The target is a T9SS type A sorting domain-containing protein from Candidatus Poseidoniales.

Target sequence: MQNTNYLNILENEDHTPSEYSLLPAYPNPFNGLVNIPFAVPYQTNSKIIIFNVIGQKVNEISIEHFGTGKHTINWNGENELGHDVGSGIYFAQLDIEGARDFQKLVYLK

Starting nanobody (numbered sequentially along the chain): QVQLQESGGGLVQAGGSLTLSCAVSGLTFSNSFIGWFRQAPGKEREFVAAIDGRDGGTYYTDSVKGRFTISRDNAKNTVFLQMNSLKPEDTAVYYCAAIPLFSSGERPPGGLYVYWGQGTQVTVSS

Predicted structure:
């Protein structure tokens, strides 16, 4: 067994992202503000879209200005008009060319 | 091809119980948010209950908490809704729904995609 090679592979992926991904949101549940961490392998046209449980978009947040690394944005439970969407289950979707990833958001005011 | 097949609907007296089933095929069950919605005549479809296939978390709308229980059988790819203490206000068509939470890397038209079953009628008489 070559444990050193295995550990090096895992450490490299942790420090330098090889693909876009969403990381676990926190706090979750949230009552005012949820942090949505994500990984960027390279800067490109990209966004995080917030959906309700029937698939309706409630908000979107551009992340195209972030470079390589791990970053965090947040969401305050409001739609694009600044209105509170109410308690419930929502999904954050990472939206980029050719890839998508999701995180469930549990909003408890 | 994703298919959702509901069963278990019917007529029941107020205070009674009913169990709905939803058999799911063509979808990775452990990476999906799966649950139940209902629609009464002239009303919008509303969320009832769901289970997150990734972590087993369960979620309920306030009006059914303590009365309804969602569960799953991973071996059969089936989700159940146990409905107890039924009220006339629970009368609706109940739809099974599934939301895949991972994409294949294909570039879709955009948006969250929800797969719907055909629905099963639940009627609660007073």
């Amino acid at each position: 067994m070559q444990n050193t090679n295995y550990l090096n592979i895992l450490e490299n992926e942790d420090h330098t992202p090889s693909e876009y991904s969403l990381l676990p949101a926190y706090p979750n549940p949230f009552n005012g503000l949820v942090n949505i961490p994500f990984a960027v392998p390279y800067q490109t046209n990209s966004k995080i879209i917030i959906f309700n449980v029937i698939g309706q978009k409630v908000n979107e947040i551009s992340i195209e200005h972030f470079g390589t690394g791990k970053h965090t944005i947040n969401w305050n439970g409001e739609n694009e008009l600044g209105h509170d969407v109410g308690s419930g289950i929502y999904f954050a979707q990472l939206d980029i060319e050719g890839a998508r990833d999701f995180q469930k958001l549990v909003y408890l005011k | 091809q994703v298919q959702l097949q509901e069963s278990g609907g019917g007529l029941v007296q107020a205070g009674g119980s009913l169990t709905l089933s939803c058999a799911v095929s063509g979808l990775t069950f452990s990476n999906s948010f799966i649950g139940w919605f209902r629609q009464a005549p002239g009303k919008e479809r509303e969320f009832v209950a769901a289970i997150d296939g990734r972590d087993g978390g369960t979620y309920y709308t306030d009006s059914v908490k303590g009365r309804f229980t969602i569960s799953r059988d991973n071996a059969k790819n089936t989700v159940f809704l146990q409905m107890n203490s039924l009220k006339p206000e629970d009368t609706a068509v109940y739809y099974c729904a599934a939301i895949p939470l991972f994409s294949s890397g294909e570039r879709p038209p955009g948006g969250l995609y929800v797969y719907w079953g055909q629905g099963t009628q639940v009627t609660v008489s007073s």

All structures and effects on binding described here were computed, not measured.

## Mutant 1: Ser104Val

Ser104, in the nanobody's CDR3 loop, had no stable contact with the target. Changing it to valine left predicted affinity about the same. Val104 formed a backbone-to-backbone hydrogen bond with the target's Arg100, but that brought no clear benefit, and the starting design was kept.

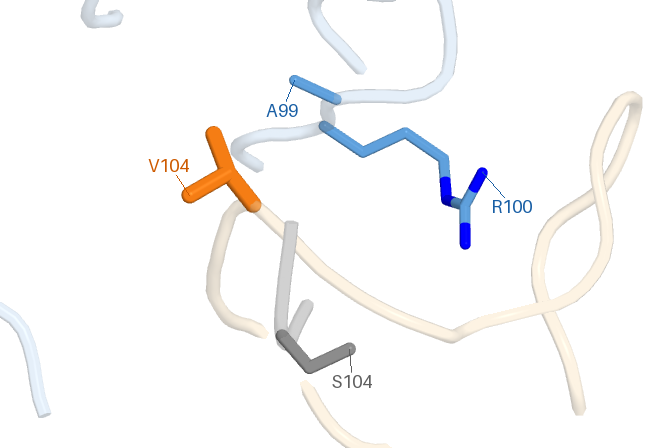
Ser104Val near the target's Ala99 and Arg100, with the old binder overlaid on the new pose (old side chain gray, new one orange, target blue). These views use one predicted model apiece and draw its polar contacts as dashes; the text counts only contacts that most of the models share.

## Mutant 2: Leu112His

Leu112 in CDR3 rested against the target's Phe51, Gly55 and Phe102. Histidine here was expected to reduce affinity sharply and was rejected. The complex could not be modelled reliably, plausibly because a polar ring is a poor replacement for leucine among aromatic side chains.

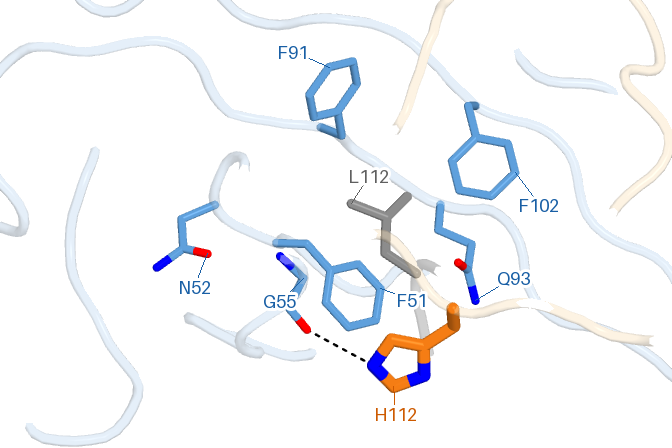
Leu112His with the target's Phe51, Gly55, Phe91 and Phe102.

## Mutant 3: Pro108Val

Pro108 in CDR3 lay against the target's Arg100. With valine, predicted affinity was much higher, making this the best design so far. Val108 kept the contact and added a hydrogen bond to Arg100 through its backbone. Removing proline frees a backbone NH and loosens the loop, which may have allowed a better fit.

Other nanobody residues adjusted too. Phe33 traded the target's Ile89 and Lys104 for Val53, Phe37 left Val53, Phe47 reached Ile54, and Ile99 reached Phe102.

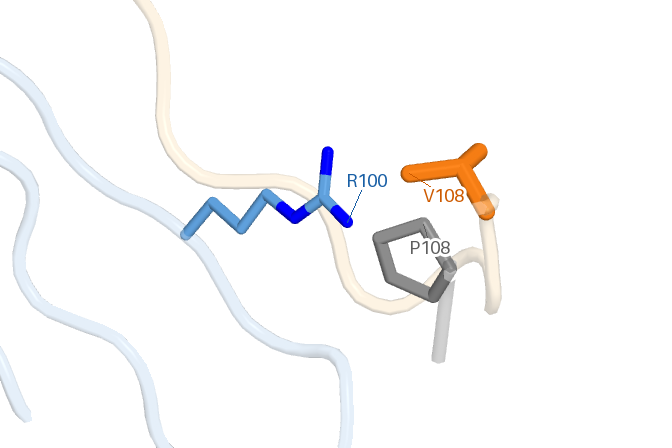
Pro108Val beside the target's Arg100.

## Mutant 4: Ser103Arg

The nanobody's Ser103, also in CDR3, shared a backbone hydrogen bond with the target's Arg100. Arginine made little difference to predicted affinity and was not kept. It met the target's Asp101 and formed a salt bridge with Glu19, perhaps only offsetting the lost backbone bond.

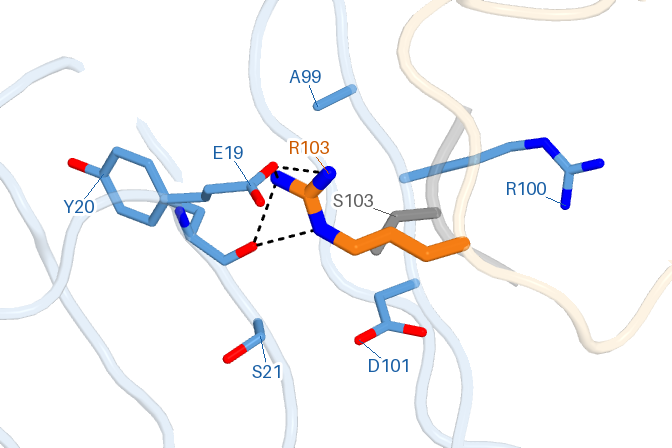
Ser103Arg with the target's Glu19, Arg100 and Asp101.

## Mutant 5: Ser104Val/Gly105Tyr

In CDR3, Ser104 now grazed the target's Arg100, while Gly105 had no lasting contact. The pair was expected to enhance affinity and became the best design so far.

Val104 took over the backbone bond with Arg100, and the nanobody's Ser103 switched to the target's Asp101. Tyr105 hydrogen-bonded to the target's Glu19 and covered Ala99. The tyrosine may have mattered, but it was never added alone, and the earlier neutral test of valine predated Val108.

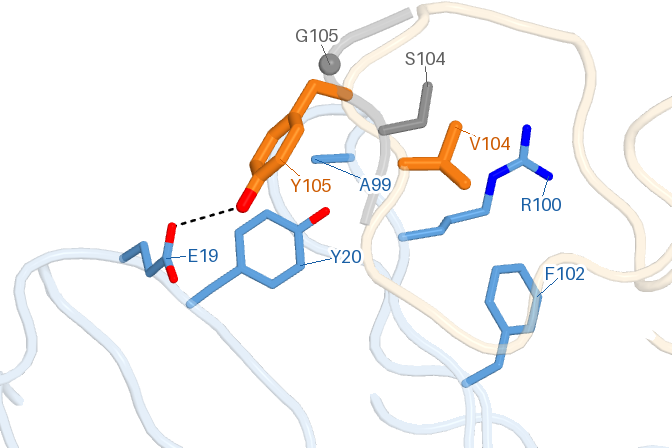
Ser104Val/Gly105Tyr near the target's Glu19, Ala99 and Arg100.

## Mutant 6: Ser103Phe

The nanobody's Ser103 was hydrogen-bonded to the target's Asp101 through both backbone and side chain. Predicted affinity was far lower with phenylalanine, which was set aside. No dependable model of the complex emerged. Possibly the loop, as it then stood, could not accommodate the ring.

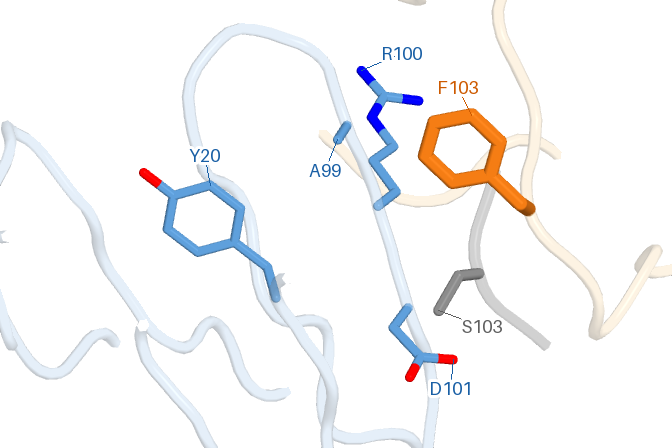
Ser103Phe among the target's Tyr20, Ala99, Arg100 and Asp101.

## Mutant 7: Val104Ser/Val108Pro

Both CDR3 valines used their backbones to bond with the target's Arg100. Restoring the original residues was expected to reduce affinity greatly, so the valines stayed. Neither replacement held a stable contact, and the adjustments seen in mutant 3 were reversed. That points toward position 108, although position 104 may also have contributed.

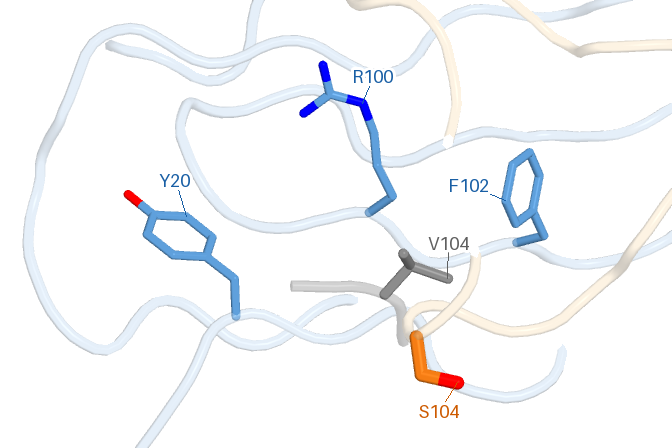
Val104Ser near the target's Tyr20, Arg100 and Phe102.

## Mutant 8: Phe33Ile/Tyr105Gly

Phe33 in CDR1 touched the target's Val53 and Phe91, and Tyr105 in CDR3 engaged its Glu19 and Ala99. This mutant had much lower predicted affinity and was dropped. Ile33 retained only Phe91, while Gly105 merely brushed the target's Gly98. Losing either aromatic ring could explain the decline.

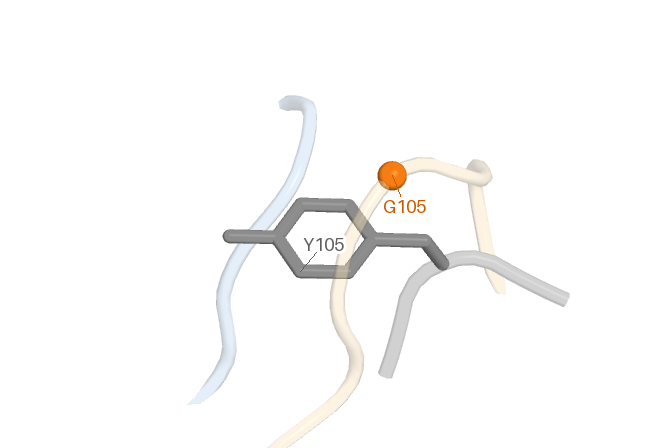
Tyr105Gly, with the old binder overlaid on the new pose and no target residue close enough to draw.

## Mutant 9: Phe33Leu/Tyr113His

The nanobody's Phe33 bridged the target's Val53 and Phe91, while Tyr113 in CDR3 hydrogen-bonded to the backbone of that same valine. Predicted affinity fell steeply, and the pair was discarded. The binding geometry was too uncertain to interpret, though both shorter side chains may have struggled to reach Val53.

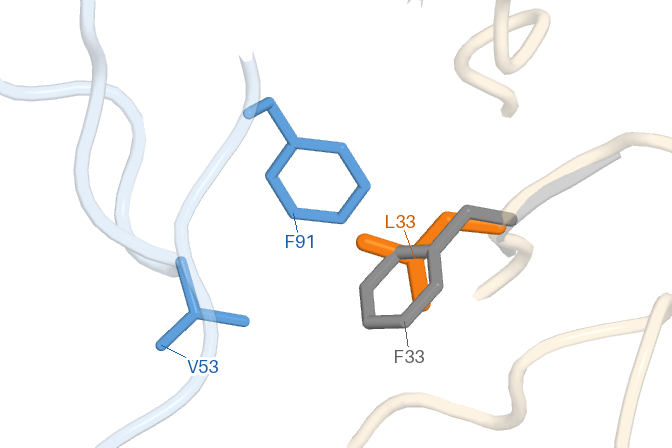
Phe33Leu by the target's Val53 and Phe91, with the mutant overlaid on the earlier design's pose.

## Mutant 10: Glu106Tyr/Gly111Asp

In CDR3, Glu106 skimmed the target's Gly98, and the backbone of Gly111 bonded to its Gln93 and Arg100. Together the substitutions were expected to reduce affinity, and neither was kept. Tyr106 made only glancing contact with the target's Gly98 and Ala99, and Asp111 lost the backbone bonds. The loop may need glycine's flexibility to make them.

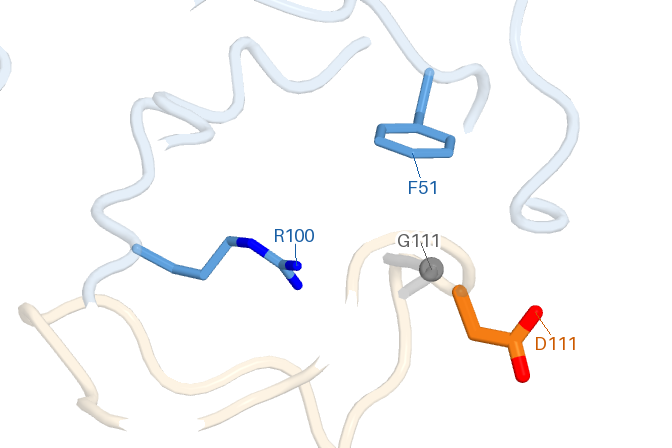
Gly111Asp near the target's Phe51 and Arg100.

## Mutant 11: Gly110Tyr

Gly110 in CDR3 lay at the edge of contact with the target's Arg100. Predicted affinity was essentially unchanged with tyrosine, so glycine remained. The new ring leaned on the target's Phe51, suggesting that there was room for it but little to gain.

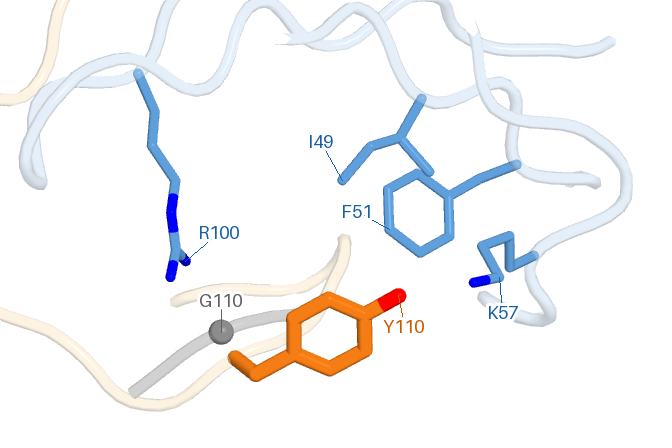
Gly110Tyr with the target's Ile49, Phe51, Lys57 and Arg100.

## Mutant 12: Tyr59Phe/Ser103Leu

Tyr59 in CDR2 sat against the target's Ile89, and Ser103 in CDR3 bonded to its Asp101. The mutant was expected to reduce affinity substantially and was rejected. Phe59 touched the target's Ile89, Lys104 and Val106, while Leu103 touched its Arg100 and Asp101 without hydrogen bonding. The extra nonpolar contact may not have repaid the lost bonds, but the two substitutions cannot be separated.

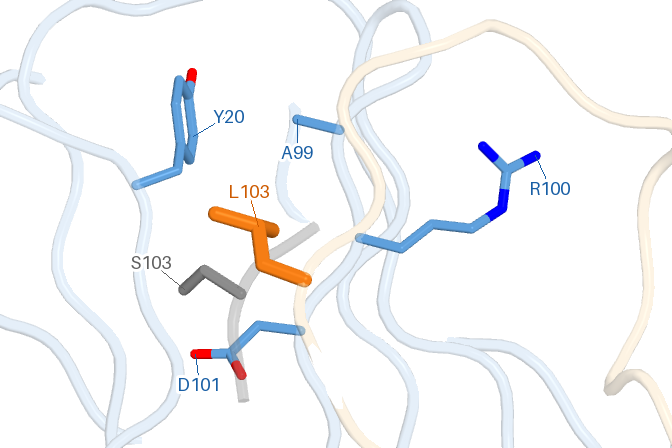
Ser103Leu among the target's Tyr20, Ala99, Arg100 and Asp101.

## Mutant 13: Arg54Tyr/Tyr113Arg

Arg54 in CDR2 sat near the target's Lys104, a like charge, and the nanobody's Tyr113 bonded to the target's Val53 backbone. Predicted affinity was far lower, and the pair was not adopted. Neither new residue found a stable partner, and the nanobody shifted, undoing contacts gained in mutant 3. Any relief of repulsion was perhaps outweighed by losing the tyrosine's anchor.

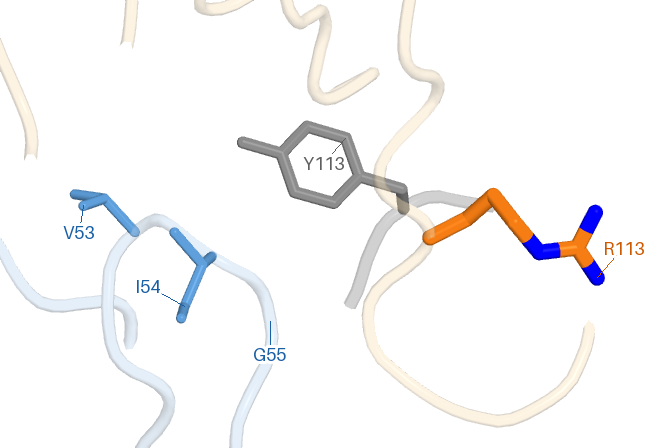
Tyr113Arg beside the target's Val53, Ile54 and Gly55.

## Mutant 14: Ser103Phe/Pro109Ser

In CDR3, Ser103 bonded to the target's Asp101, and the backbone of Pro109 bonded to its Arg100. Predicted affinity was higher, and this became the best design so far.

Phe103 nestled against the target's Tyr20, Ala99 and Asp101, keeping the backbone bond to Asp101, while Ser109 preserved the bond to Arg100. The same phenylalanine had fared badly alone in mutant 6, so removing the proline may have let the loop seat the ring. Pro109Ser was not tested by itself.

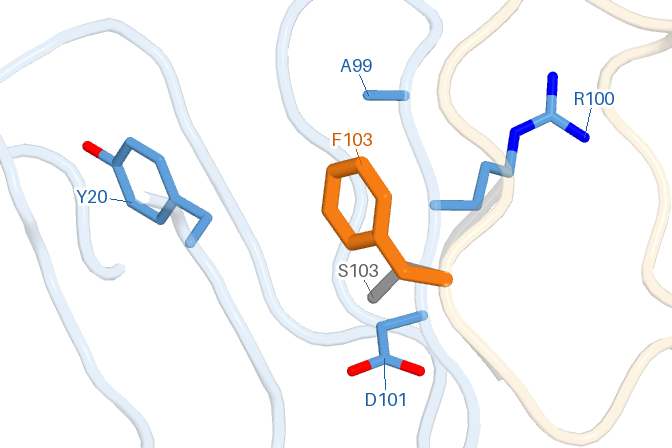
Ser103Phe with the target's Tyr20, Ala99, Arg100 and Asp101.

## Mutant 15: Phe33Met/Val104Ala

The nanobody's Phe33 contacted the target's Val53 and Phe91, and its Val104 shared a backbone bond with the target's Arg100. A large drop in predicted affinity ruled this pair out. Ala104 kept the bond, but Met33 lost Val53, as did the nanobody's Phe47. Every mutant replacing Phe33 fared badly, which suggests the ring matters, although each carried a second substitution.

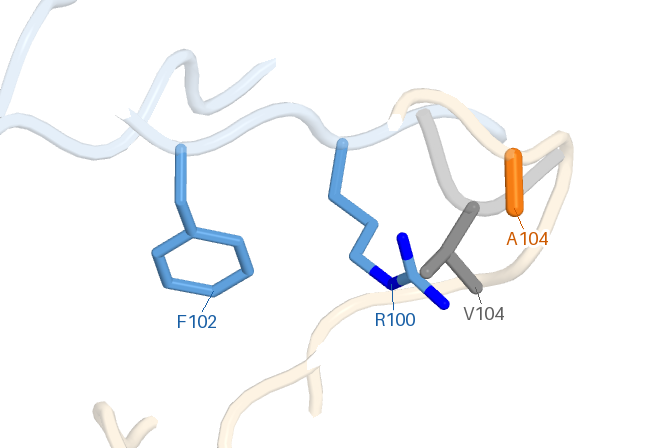
Val104Ala near the target's Arg100 and Phe102.

## Mutant 16: Gly110Glu

Gly110 in CDR3 lightly touched the target's Gln93 and Arg100. Glutamate was expected to reduce affinity severely and was discarded. Despite the nearby arginine, no trustworthy complex was obtained. Since tyrosine had been tolerated in an earlier design, the charge or the altered loop seems a likelier cause than size alone.

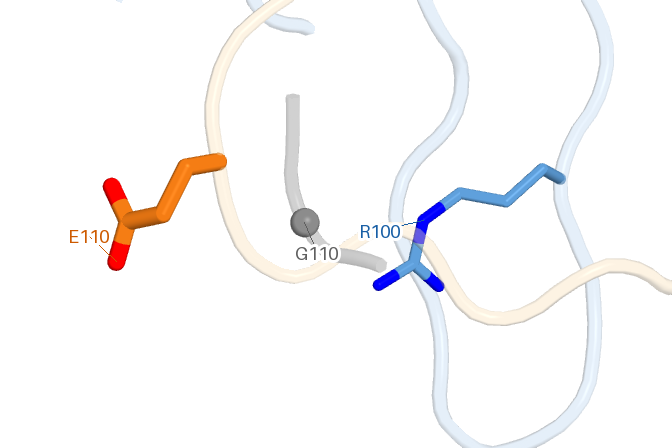
Gly110Glu beside the target's Arg100.

## Mutant 17: Tyr59His

Tyr59 in CDR2 rested on the target's Ile89 and now hydrogen-bonded to its Lys104. Histidine left predicted affinity roughly level and was not carried forward. It kept the Ile89 contact without the hydrogen bond, so that bond appears dispensable.

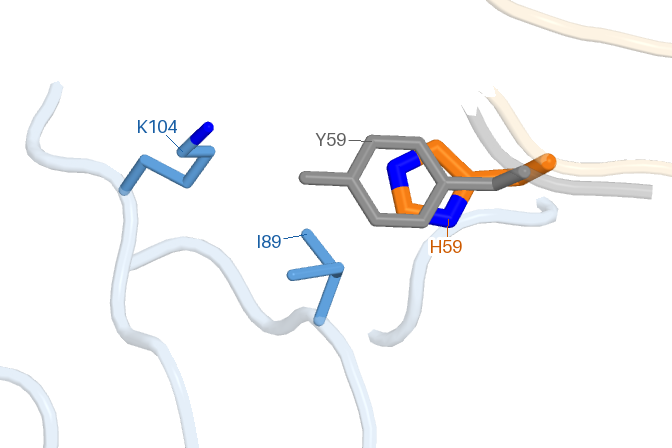
Tyr59His with the target's Ile89 and Lys104.

## Mutant 18: Asp52Tyr

Asp52 in CDR2 formed a salt bridge with the target's Lys104. Predicted affinity was lower with tyrosine, so aspartate stayed. Tyr52 reached the target's Ile89 but gave up the charge pairing, and the nanobody's Tyr59 also lost its bond to the lysine. This spot seems to suit an acid better than an aromatic ring.

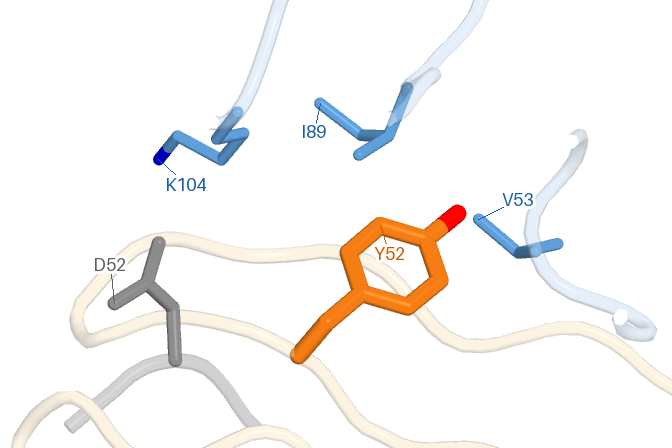
Asp52Tyr near the target's Val53, Ile89 and Lys104.

## Mutant 19: Leu101Asp

Leu101 in CDR3 lay against the target's Phe91. Aspartate was expected to reduce affinity markedly and was rejected. It made no lasting contact, and the nanobody's Phe103 lost its backbone bond to the target. A carboxylate probably prefers water to this aromatic surface.

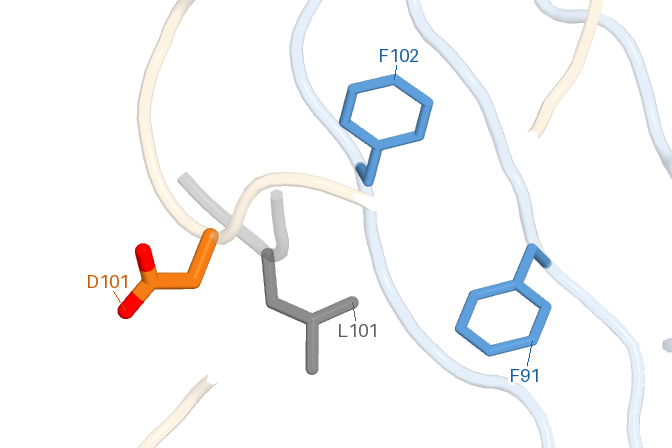
Leu101Asp by the target's Phe91 and Phe102.

## The resulting design

The best design overall was mutant 14, carrying Ser103Phe/Ser104Val/Gly105Tyr/Pro108Val/Pro109Ser, all in CDR3. Its predicted affinity was much higher than the starting nanobody's, and its interface was modelled with confidence.

Final sequence: QVQLQESGGGLVQAGGSLTLSCAVSGLTFSNSFIGWFRQAPGKEREFVAAIDGRDGGTYYTDSVKGRFTISRDNAKNTVFLQMNSLKPEDTAVYYCAAIPLFFVYERVSGGLYVYWGQGTQVTVSS

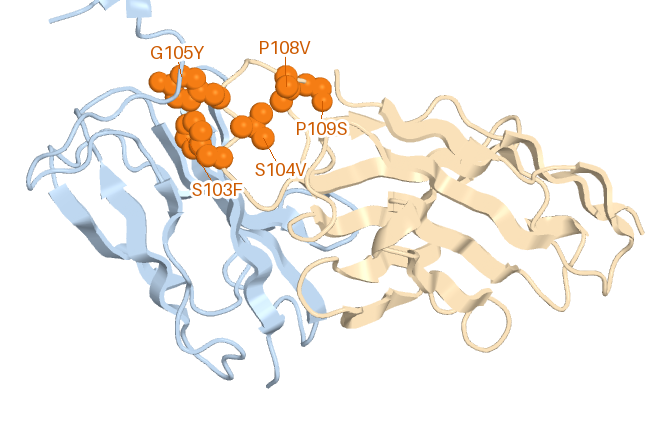
The final complex, with the target pale blue, the nanobody pale orange, and side chains that differ from the start as orange spheres.

## What this target wants from a binder

The predictions favor hydrophobic side chains over the target's Phe51, Val53, Ile54, Phe91 and Phe102. The nanobody covered this surface with Phe33, framework residues Phe37 and Phe47, and CDR3's Ile99, Pro100, Leu101, Leu112 and Val114, with Tyr113 bonding to the target's backbone alongside. The clearest things to avoid are a charge at nanobody position 101 and a polar ring at 112. Phe33 and Tyr113 also look worth keeping, though they were only replaced in double mutants.

Around the target's Arg100 and Asp101, the predictions favor a loop that can offer backbone hydrogen bonds, here from nanobody positions 103, 104, 108 and 109. Valine in place of proline at 108 gave the largest predicted gain. Val104 and Tyr105 helped as a pair, and Phe103 helped only when accompanied by Ser109. Glycine is the safer choice at 111, and glutamate is best avoided at 110.

Finally, the models favor acidic partners for the target's Lys104, supplied by the nanobody's Asp52 and Asp55, while position 59 accepted either tyrosine or histidine against the target's Ile89.